A binder for this site must cover a stretch of exposed hydrophobic helix that is interspersed with arginines and serines. The chemical problem is to bury nonpolar surface without leaving charged or hydrogen-bonding groups short of partners. The target is an HTH merR-type domain-containing protein from Actinomycetes, and the design is an 87-residue minibinder. All structures and outcomes here come from computational prediction, and none has been tested experimentally.

Target sequence: MVAMLRIGELATYVGVTTRTVRFYHQQGLLDEPQRNTTGYRLYDGEAVLRLSRVVALASAGVPLARVHELLDASQE

Starting binder: QNSEFRIKVIEKVALVYFNFEDKLEKAILSGNSKEVEKLERKYFKIPFSKKERKIFKEVYRQNKHLRKLFGSSAGNALFRYILYKDD

Co-folded model of the target and the binder:
Amino acid sequence: MVAMLRIGELATYVGVTTRTVRFYHQQGLLDEPQRNTTGYRLYDGEAVLRLSRVVALASAGVPLARVHELLDASQE
Amino acid sequence: QNSEFRIKVIEKVALVYFNFEDKLEKAILSGNSKEVEKLERKYFKIPFSKKERKIFKEVYRQNKHLRKLFGSSAGNALFRYILYKDD
Repeated sequence: MVAMLRIGELATYVGVTTRTVRFYHQQGLLDEPQRNTTGYRLYDGEAVLRLSRVVALASAGVPLARVHELLDASQE
Repeated sequence: QNSEFRIKVIEKVALVYFNFEDKLEKAILSGNSKEVEKLERKYFKIPFSKKERKIFKEVYRQNKHLRKLFGSSAGNALFRYILYKDD
């Protein structure tokens, strides 16, 4: 499993475009990731999982506001 | 069935799956095998009606992102249970 991905690698792995990834950042659905020393975003496995969940729910027709609530409804 | 009910079924399955997967990951990382068994028993008891399972099967079959999401790792056994409970 790749530990850190750039935005293009993330988008390809999930099966979306980088424009879609940036759109979900703008919607507040993705956490701001770590950045390398030159300032590029680096995505870890948690980011891959969160994006995969966002894309799956949105593509199934769940409104984005509900996607946000579902993903943030964690319990311990 | 209407689109609102269909969306609520998708949300119910997602909430169950995400909570199970998140808790299962934490239990595995801490080496707590008894917690893993407890989580499996708890989450395999959650009731889904035949209508809810039928709706989710249809959405699952038509949605490649759901298939990719639920075809990965540790929560897969739960989703196989939800989809195919009645043997």

Initially, binder helix 1 runs past the target's R53, L57, A60 to P63, R66, L70 and L71, while helix 4 covers the target's S52 to A56. Each candidate is compared with the parent sequence, the best design so far, and its mutations are carried forward only if it improves on that parent.

## Candidate 1

With I10P/E11R/F18Y/L69M, computed binding goes down sharply, and no reliable complex forms in the model. In the parent sequence, I10 rests on the target's A60 and V62, E11 forms a salt bridge with its R66, and F18 and L69 both contact its R53. Proline may distort helix 1, and arginine would face a like charge, but neither can be singled out.

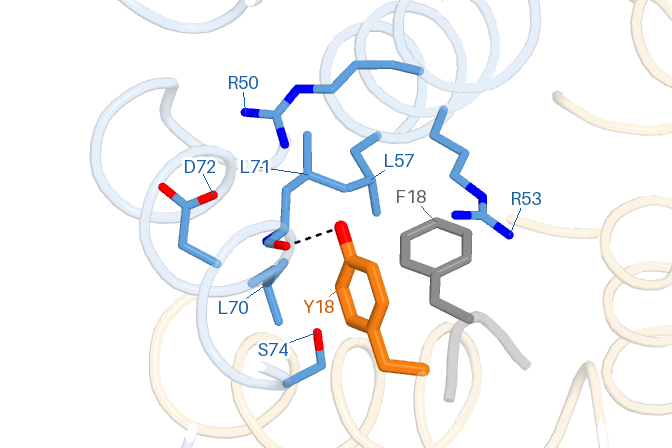
F18Y near the target's R53, L57 and L71, with the old side chain gray, the new one orange and target residues blue. Each close-up shows one of several predicted models, with close polar atoms joined by dashes; some don't hold up in repeat predictions, and the text doesn't count them.

## Candidate 2

F18L/L69K also sends computed binding far down, leaving the binder's placement uncertain. Leucine offers less surface than F18 to the target's R53, L57 and L71. Lysine brings a positive charge to where L69 lies against the target's S52, R53 and A56, and may be repelled by the arginine.

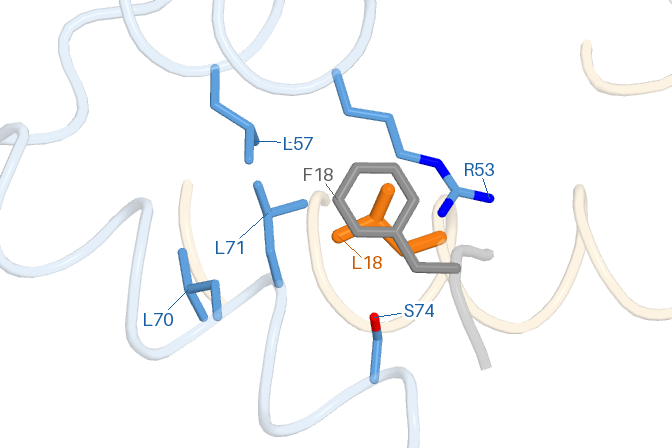
F18L beside the target's R53, L57 and L71.

## Candidate 3

N63L alone makes computed binding go down steeply. The binder's N63, in a loop, hydrogen-bonds to both the side chain and backbone of the target's S59. Leucine's side chain can do neither, and the loss of any dependable docking suggests that these bonds help position the binder.

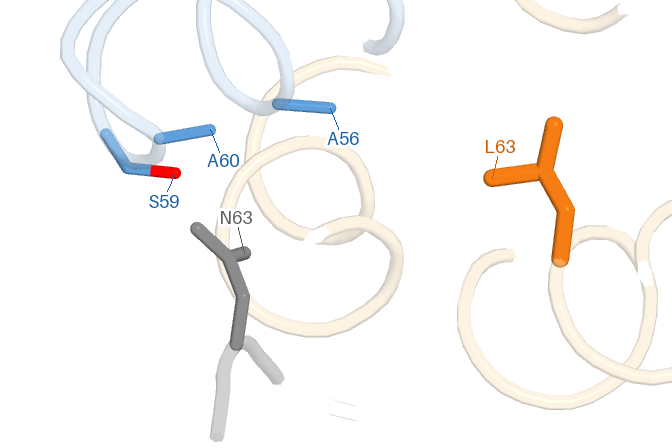
N63L, overlaid on the parent's pose, near the target's A56, S59 and A60.

## Candidate 4

For E11Y/A14L, computed binding goes down heavily, with no trustworthy pose. Tyrosine gives up the charge that pairs with the target's R66. The binder's A14 only grazes the target's L57, but that need not mean there is room for leucine.

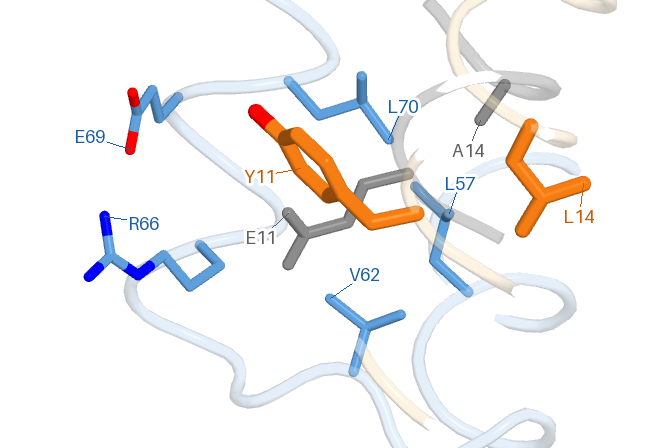
E11Y/A14L among the target's L57, V62, R66 and L70.

## Candidate 5

H65F makes computed binding go up. On binder helix 4, histidine contacts the target's V55 and A56; phenylalanine keeps these and extends to its G15, V16 and S59. A larger, nonpolar ring appears to cover this largely hydrophobic patch better. The candidate becomes the parent sequence.

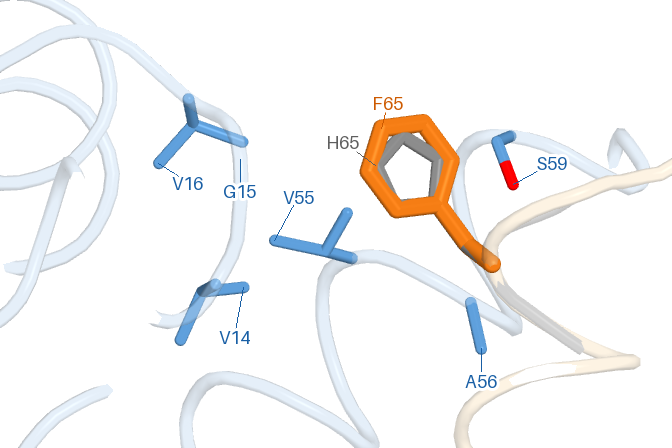
H65F against the target's G15, V16, V55, A56 and S59.

## Candidate 6

Computed binding goes far down with E11D/L15E/E21V/F65I, and the model cannot place the binder with confidence. Aspartate shortens the acid that meets the target's R66, L15E puts a charge near its L70, and E21V removes a salt bridge to its R53. F65I also sacrifices the newly gained ring, so several causes are plausible.

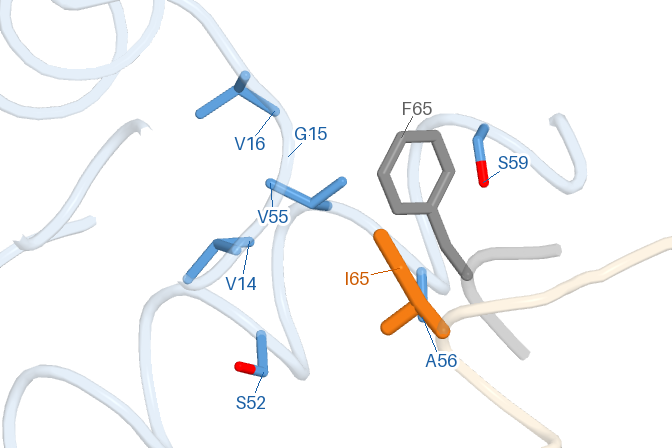
F65I, overlaid on the parent's pose, near the target's V16, V55 and A56.

## Candidate 7

Under R6M/I10V/N19S/F65M, computed binding goes down markedly. The interface thins: V10 loses the target's V62, M65 loses its V16, S19 only brushes its S74, and M6 makes no lasting contact. The binder's F18 reaches the target's S74, but D22 loses its salt bridge to R53. These small losses may add up.

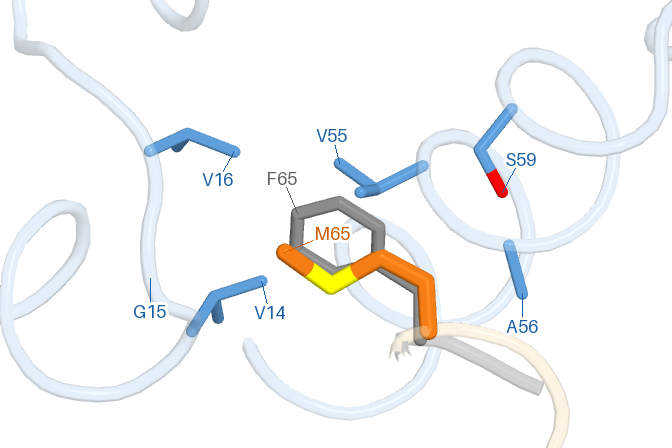
F65M beside the target's G15, V16, V55 and S59.

## Candidate 8

With F18M/D22N/K51R/L66I, computed binding goes up, giving a new parent sequence. M18 exchanges contact with the target's L57 for L70 and S74, while keeping R53 and L71. N22 replaces the salt bridge to the target's R53 with hydrogen bonds to R53 and the S74 backbone. On helix 4, I66 adds the target's A60 to A56, while binder position 51 stays clear of the interface.

The binder's L15 also settles against the target's A73 and S74. A flexible methionine and an amide that both donates and accepts hydrogen bonds may seat helix 1 better, although no mutation earns individual credit.

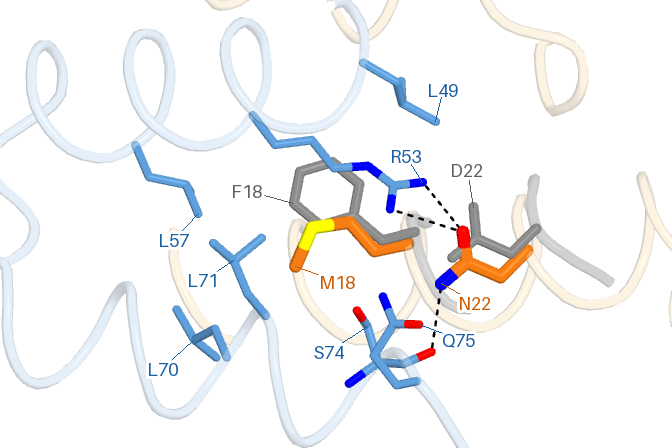
F18M/D22N among the target's R53, L57, L70, L71 and S74.

## Candidate 9

E11Q/N19L makes computed binding go down. Glutamine still lies against the target's V62, R66 and L70, but cannot form a salt bridge. L19 gains contact with the target's S74 as the binder's L15 loses it. The missing charge is a likely cause, though not isolated here.

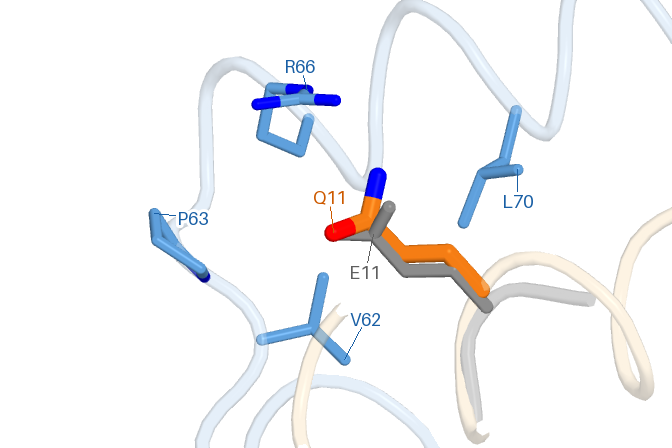
E11Q beside the target's V62, R66 and L70.

## Candidate 10

With E11L alone, computed binding again goes down. Leucine contacts the target's V62, R66 and L70, and nearby contacts shift, with the binder's I10 moving from the target's A60 to V62. Hydrophobic contact apparently does not compensate for the lost pairing with R66.

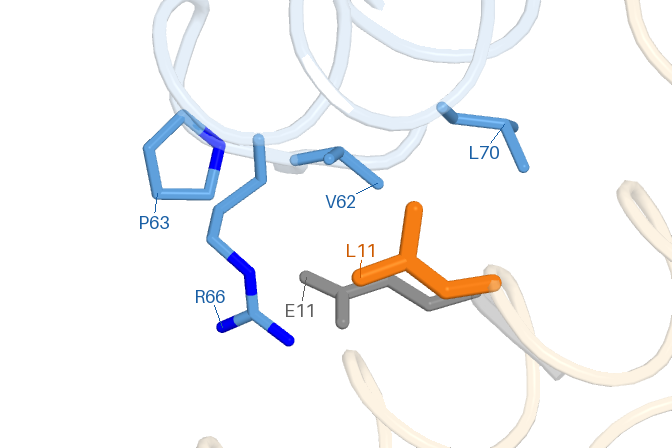
E11L beside the target's V62, R66 and L70.

## Candidate 11

F65Y leaves computed binding essentially unchanged. Tyrosine hydrogen-bonds to the backbone of the target's G15 but loses contact with its V16, and the binder's R6 gains a bond to the target's A60 backbone. The gains and the loss may cancel, and the parent sequence keeps F65.

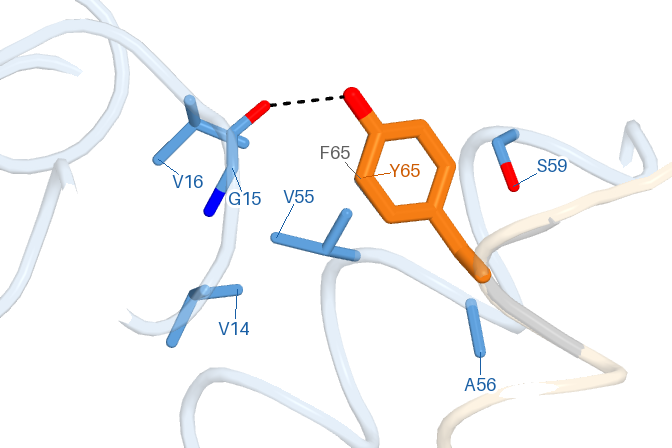
F65Y near the target's G15, V16, V55 and S59.

## Candidate 12

Computed binding goes down steeply for E11Y/M18D, and the docking becomes unreliable. Besides removing the salt bridge to the target's R66, this candidate puts a short acid where methionine meets the target's L70 and L71. Burying that charge is probably costly, even with the target's R53 nearby.

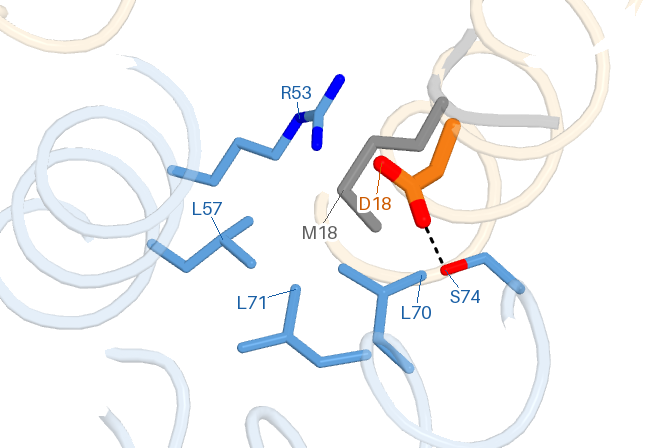
M18D among the target's R53, L57, L70 and L71.

## Candidate 13

I10V/A14K/M18R/K23G takes computed binding far down, with no well-defined complex. K14 and R18 introduce positive charges near the target's L57 and R53, which could hinder burial and cause repulsion. Valine also trims the side chain that meets the target's A60, and glycine may loosen helix 1.

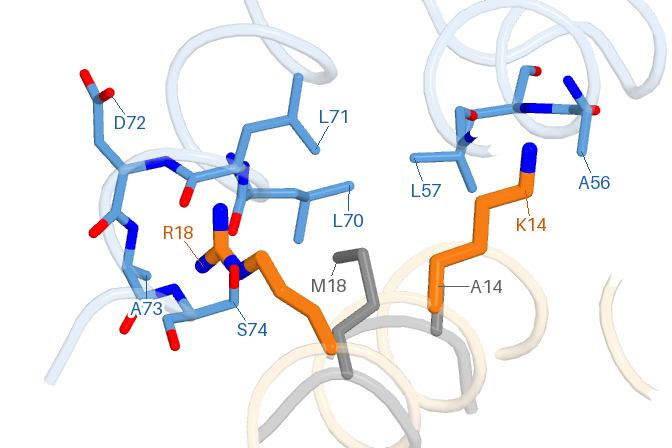
M18R/A14K, overlaid on the parent's pose, near the target's R53, L57 and L70.

## Candidate 14

With L15I/K26L/I66A/L69I, computed binding goes down sharply, and no convincing pose remains. Alanine removes most of the side chain covering the target's A56 and A60. The isoleucines branch closer to the backbone than the leucines they replace, and may fit poorly against the target's A73 and A56. The binder's K26 has only a marginal contact, with the target's E76, to lose.

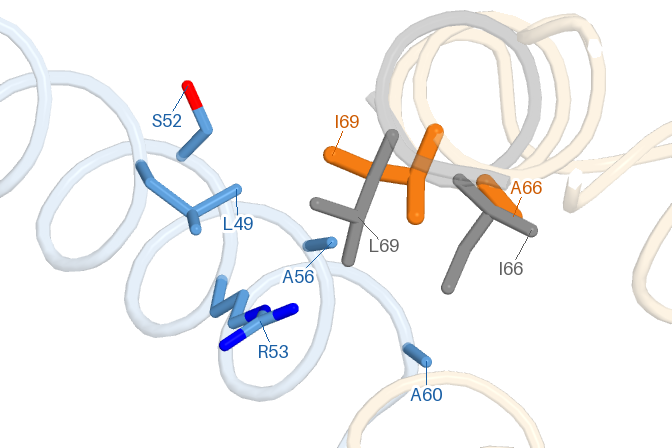
L69I/I66A facing the target's S52, R53, A56 and A60.

## Candidate 15

For E11I/N63M, computed binding goes down a long way, and the binder's position is again uncertain. The new side chains can supply neither the salt bridge to the target's R66 nor the hydrogen bonds to its S59. This agrees with the earlier single leucine substitutions at both binder positions.

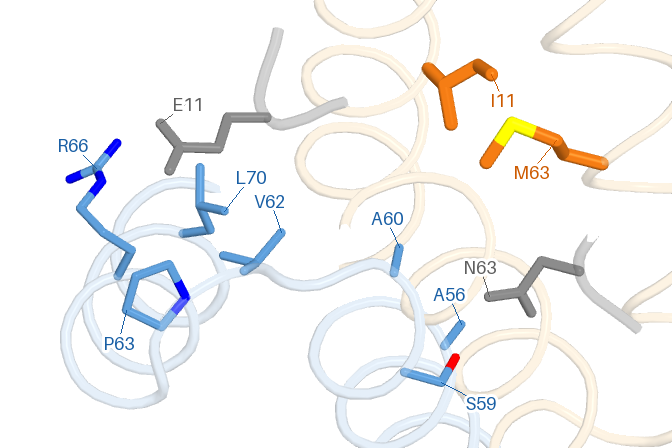
E11I/N63M, overlaid on the parent's pose, near the target's S59, V62 and R66.

## Candidate 16

Computed binding goes up with I7Q/N19T, and both mutations enter the parent sequence. Q7 lies against the target's P63, whereas isoleucine meets its G61 and V62. T19, like asparagine, only skims the target's A73 and S74. Elsewhere, M18 gains the target's L57 and N22 adds a hydrogen bond to its S74. Helix 1 may sit slightly differently, but the contacts do not reveal which mutation is responsible.

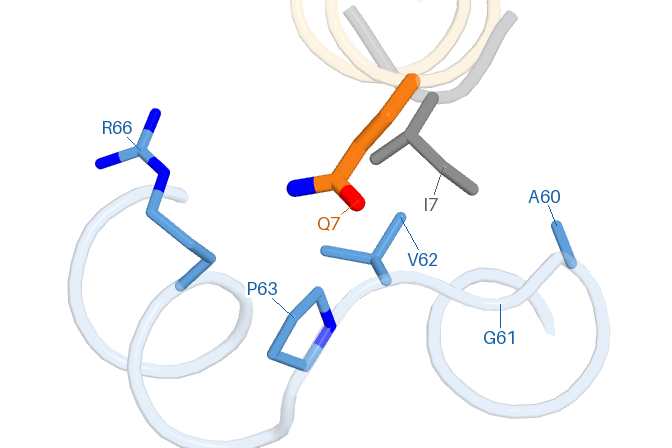
I7Q beside the target's G61, V62 and P63.

## Candidate 17

After L29A/K68R, computed binding stays about level, and neither mutation is kept. Binder position 29 has no persistent target contact in either form. R68 retains lysine's hydrogen bond to the backbone of the target's Y13 and adds a backbone bond and packing at V14, without evident benefit.

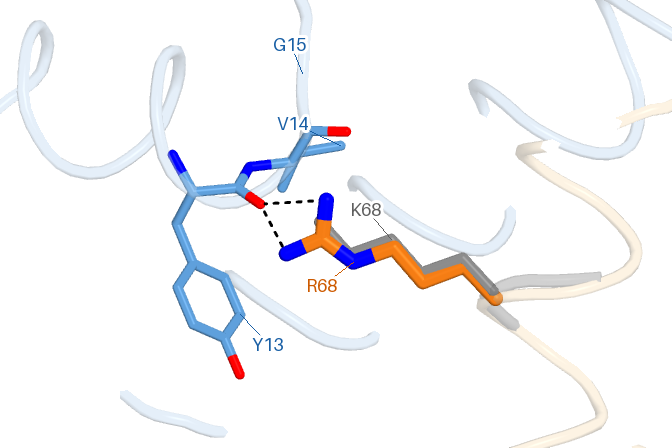
K68R near the target's Y13, V14 and G15.

## Candidate 18

E11D/I66V makes computed binding go down sharply, although each side chain is only one carbon shorter. D11 keeps the salt bridge to the target's R66 but loses its V62 and L70, while V66 scarcely reaches its A56 and A60. The binder's L15 and M18 also lose contacts, despite A14 gaining the target's L70. Reach seems to matter as well as charge, though the mutations act together.

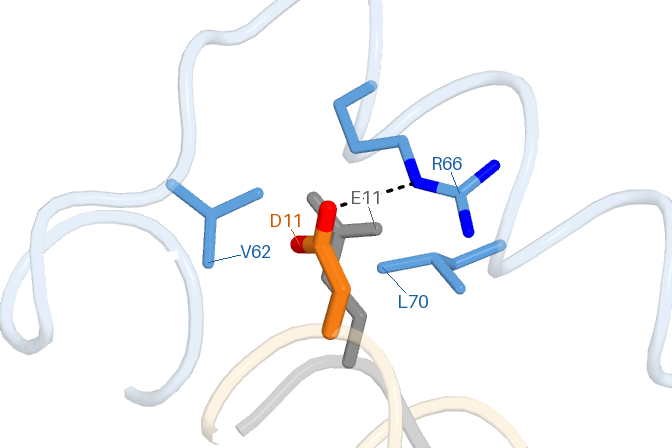
E11D beside the target's V62, R66 and L70.

## The resulting design

The best design is candidate 16, which carries I7Q/F18M/N19T/D22N/K51R/H65F/L66I. Its computed binding is far above that of the starting design, and its interface is modelled with confidence.

Final binder: QNSEFRQKVIEKVALVYMTFENKLEKAILSGNSKEVEKLERKYFKIPFSKRERKIFKEVYRQNKFIRKLFGSSAGNALFRYILYKDD

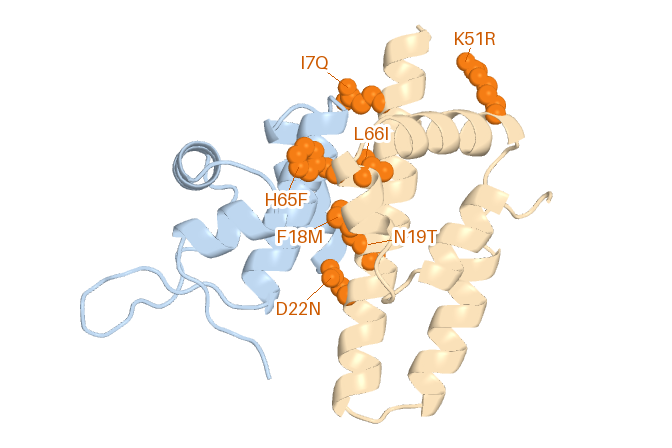
The final complex, with the target pale blue, the binder pale orange and side chains that differ from the start as orange spheres.

The predictions favor hydrophobic coverage held in place by specific polar contacts. Single mutations give the clearest guidance. Binder position 65 prefers phenylalanine or tyrosine over the target's G15, V55 and A56. Position 63 favors asparagine, hydrogen-bonded to the target's S59, and position 11 favors glutamate, which pairs with the target's R66 while reaching V62 and L70.

With less certainty, because they change only in combination, the predictions favor methionine at binder position 18 among the target's leucines, asparagine at 22 between its R53 and S74, and glutamine at 7 beside its P63. The binder's I10, L15, I66 and L69 supply the remaining nonpolar cover, and E21 pairs with the target's R53. The changes to avoid are hydrophobic replacements at 11 or 63 and, more tentatively, charges at 14, 15, 18 or 69 and shorter side chains at 10, 11 or 66.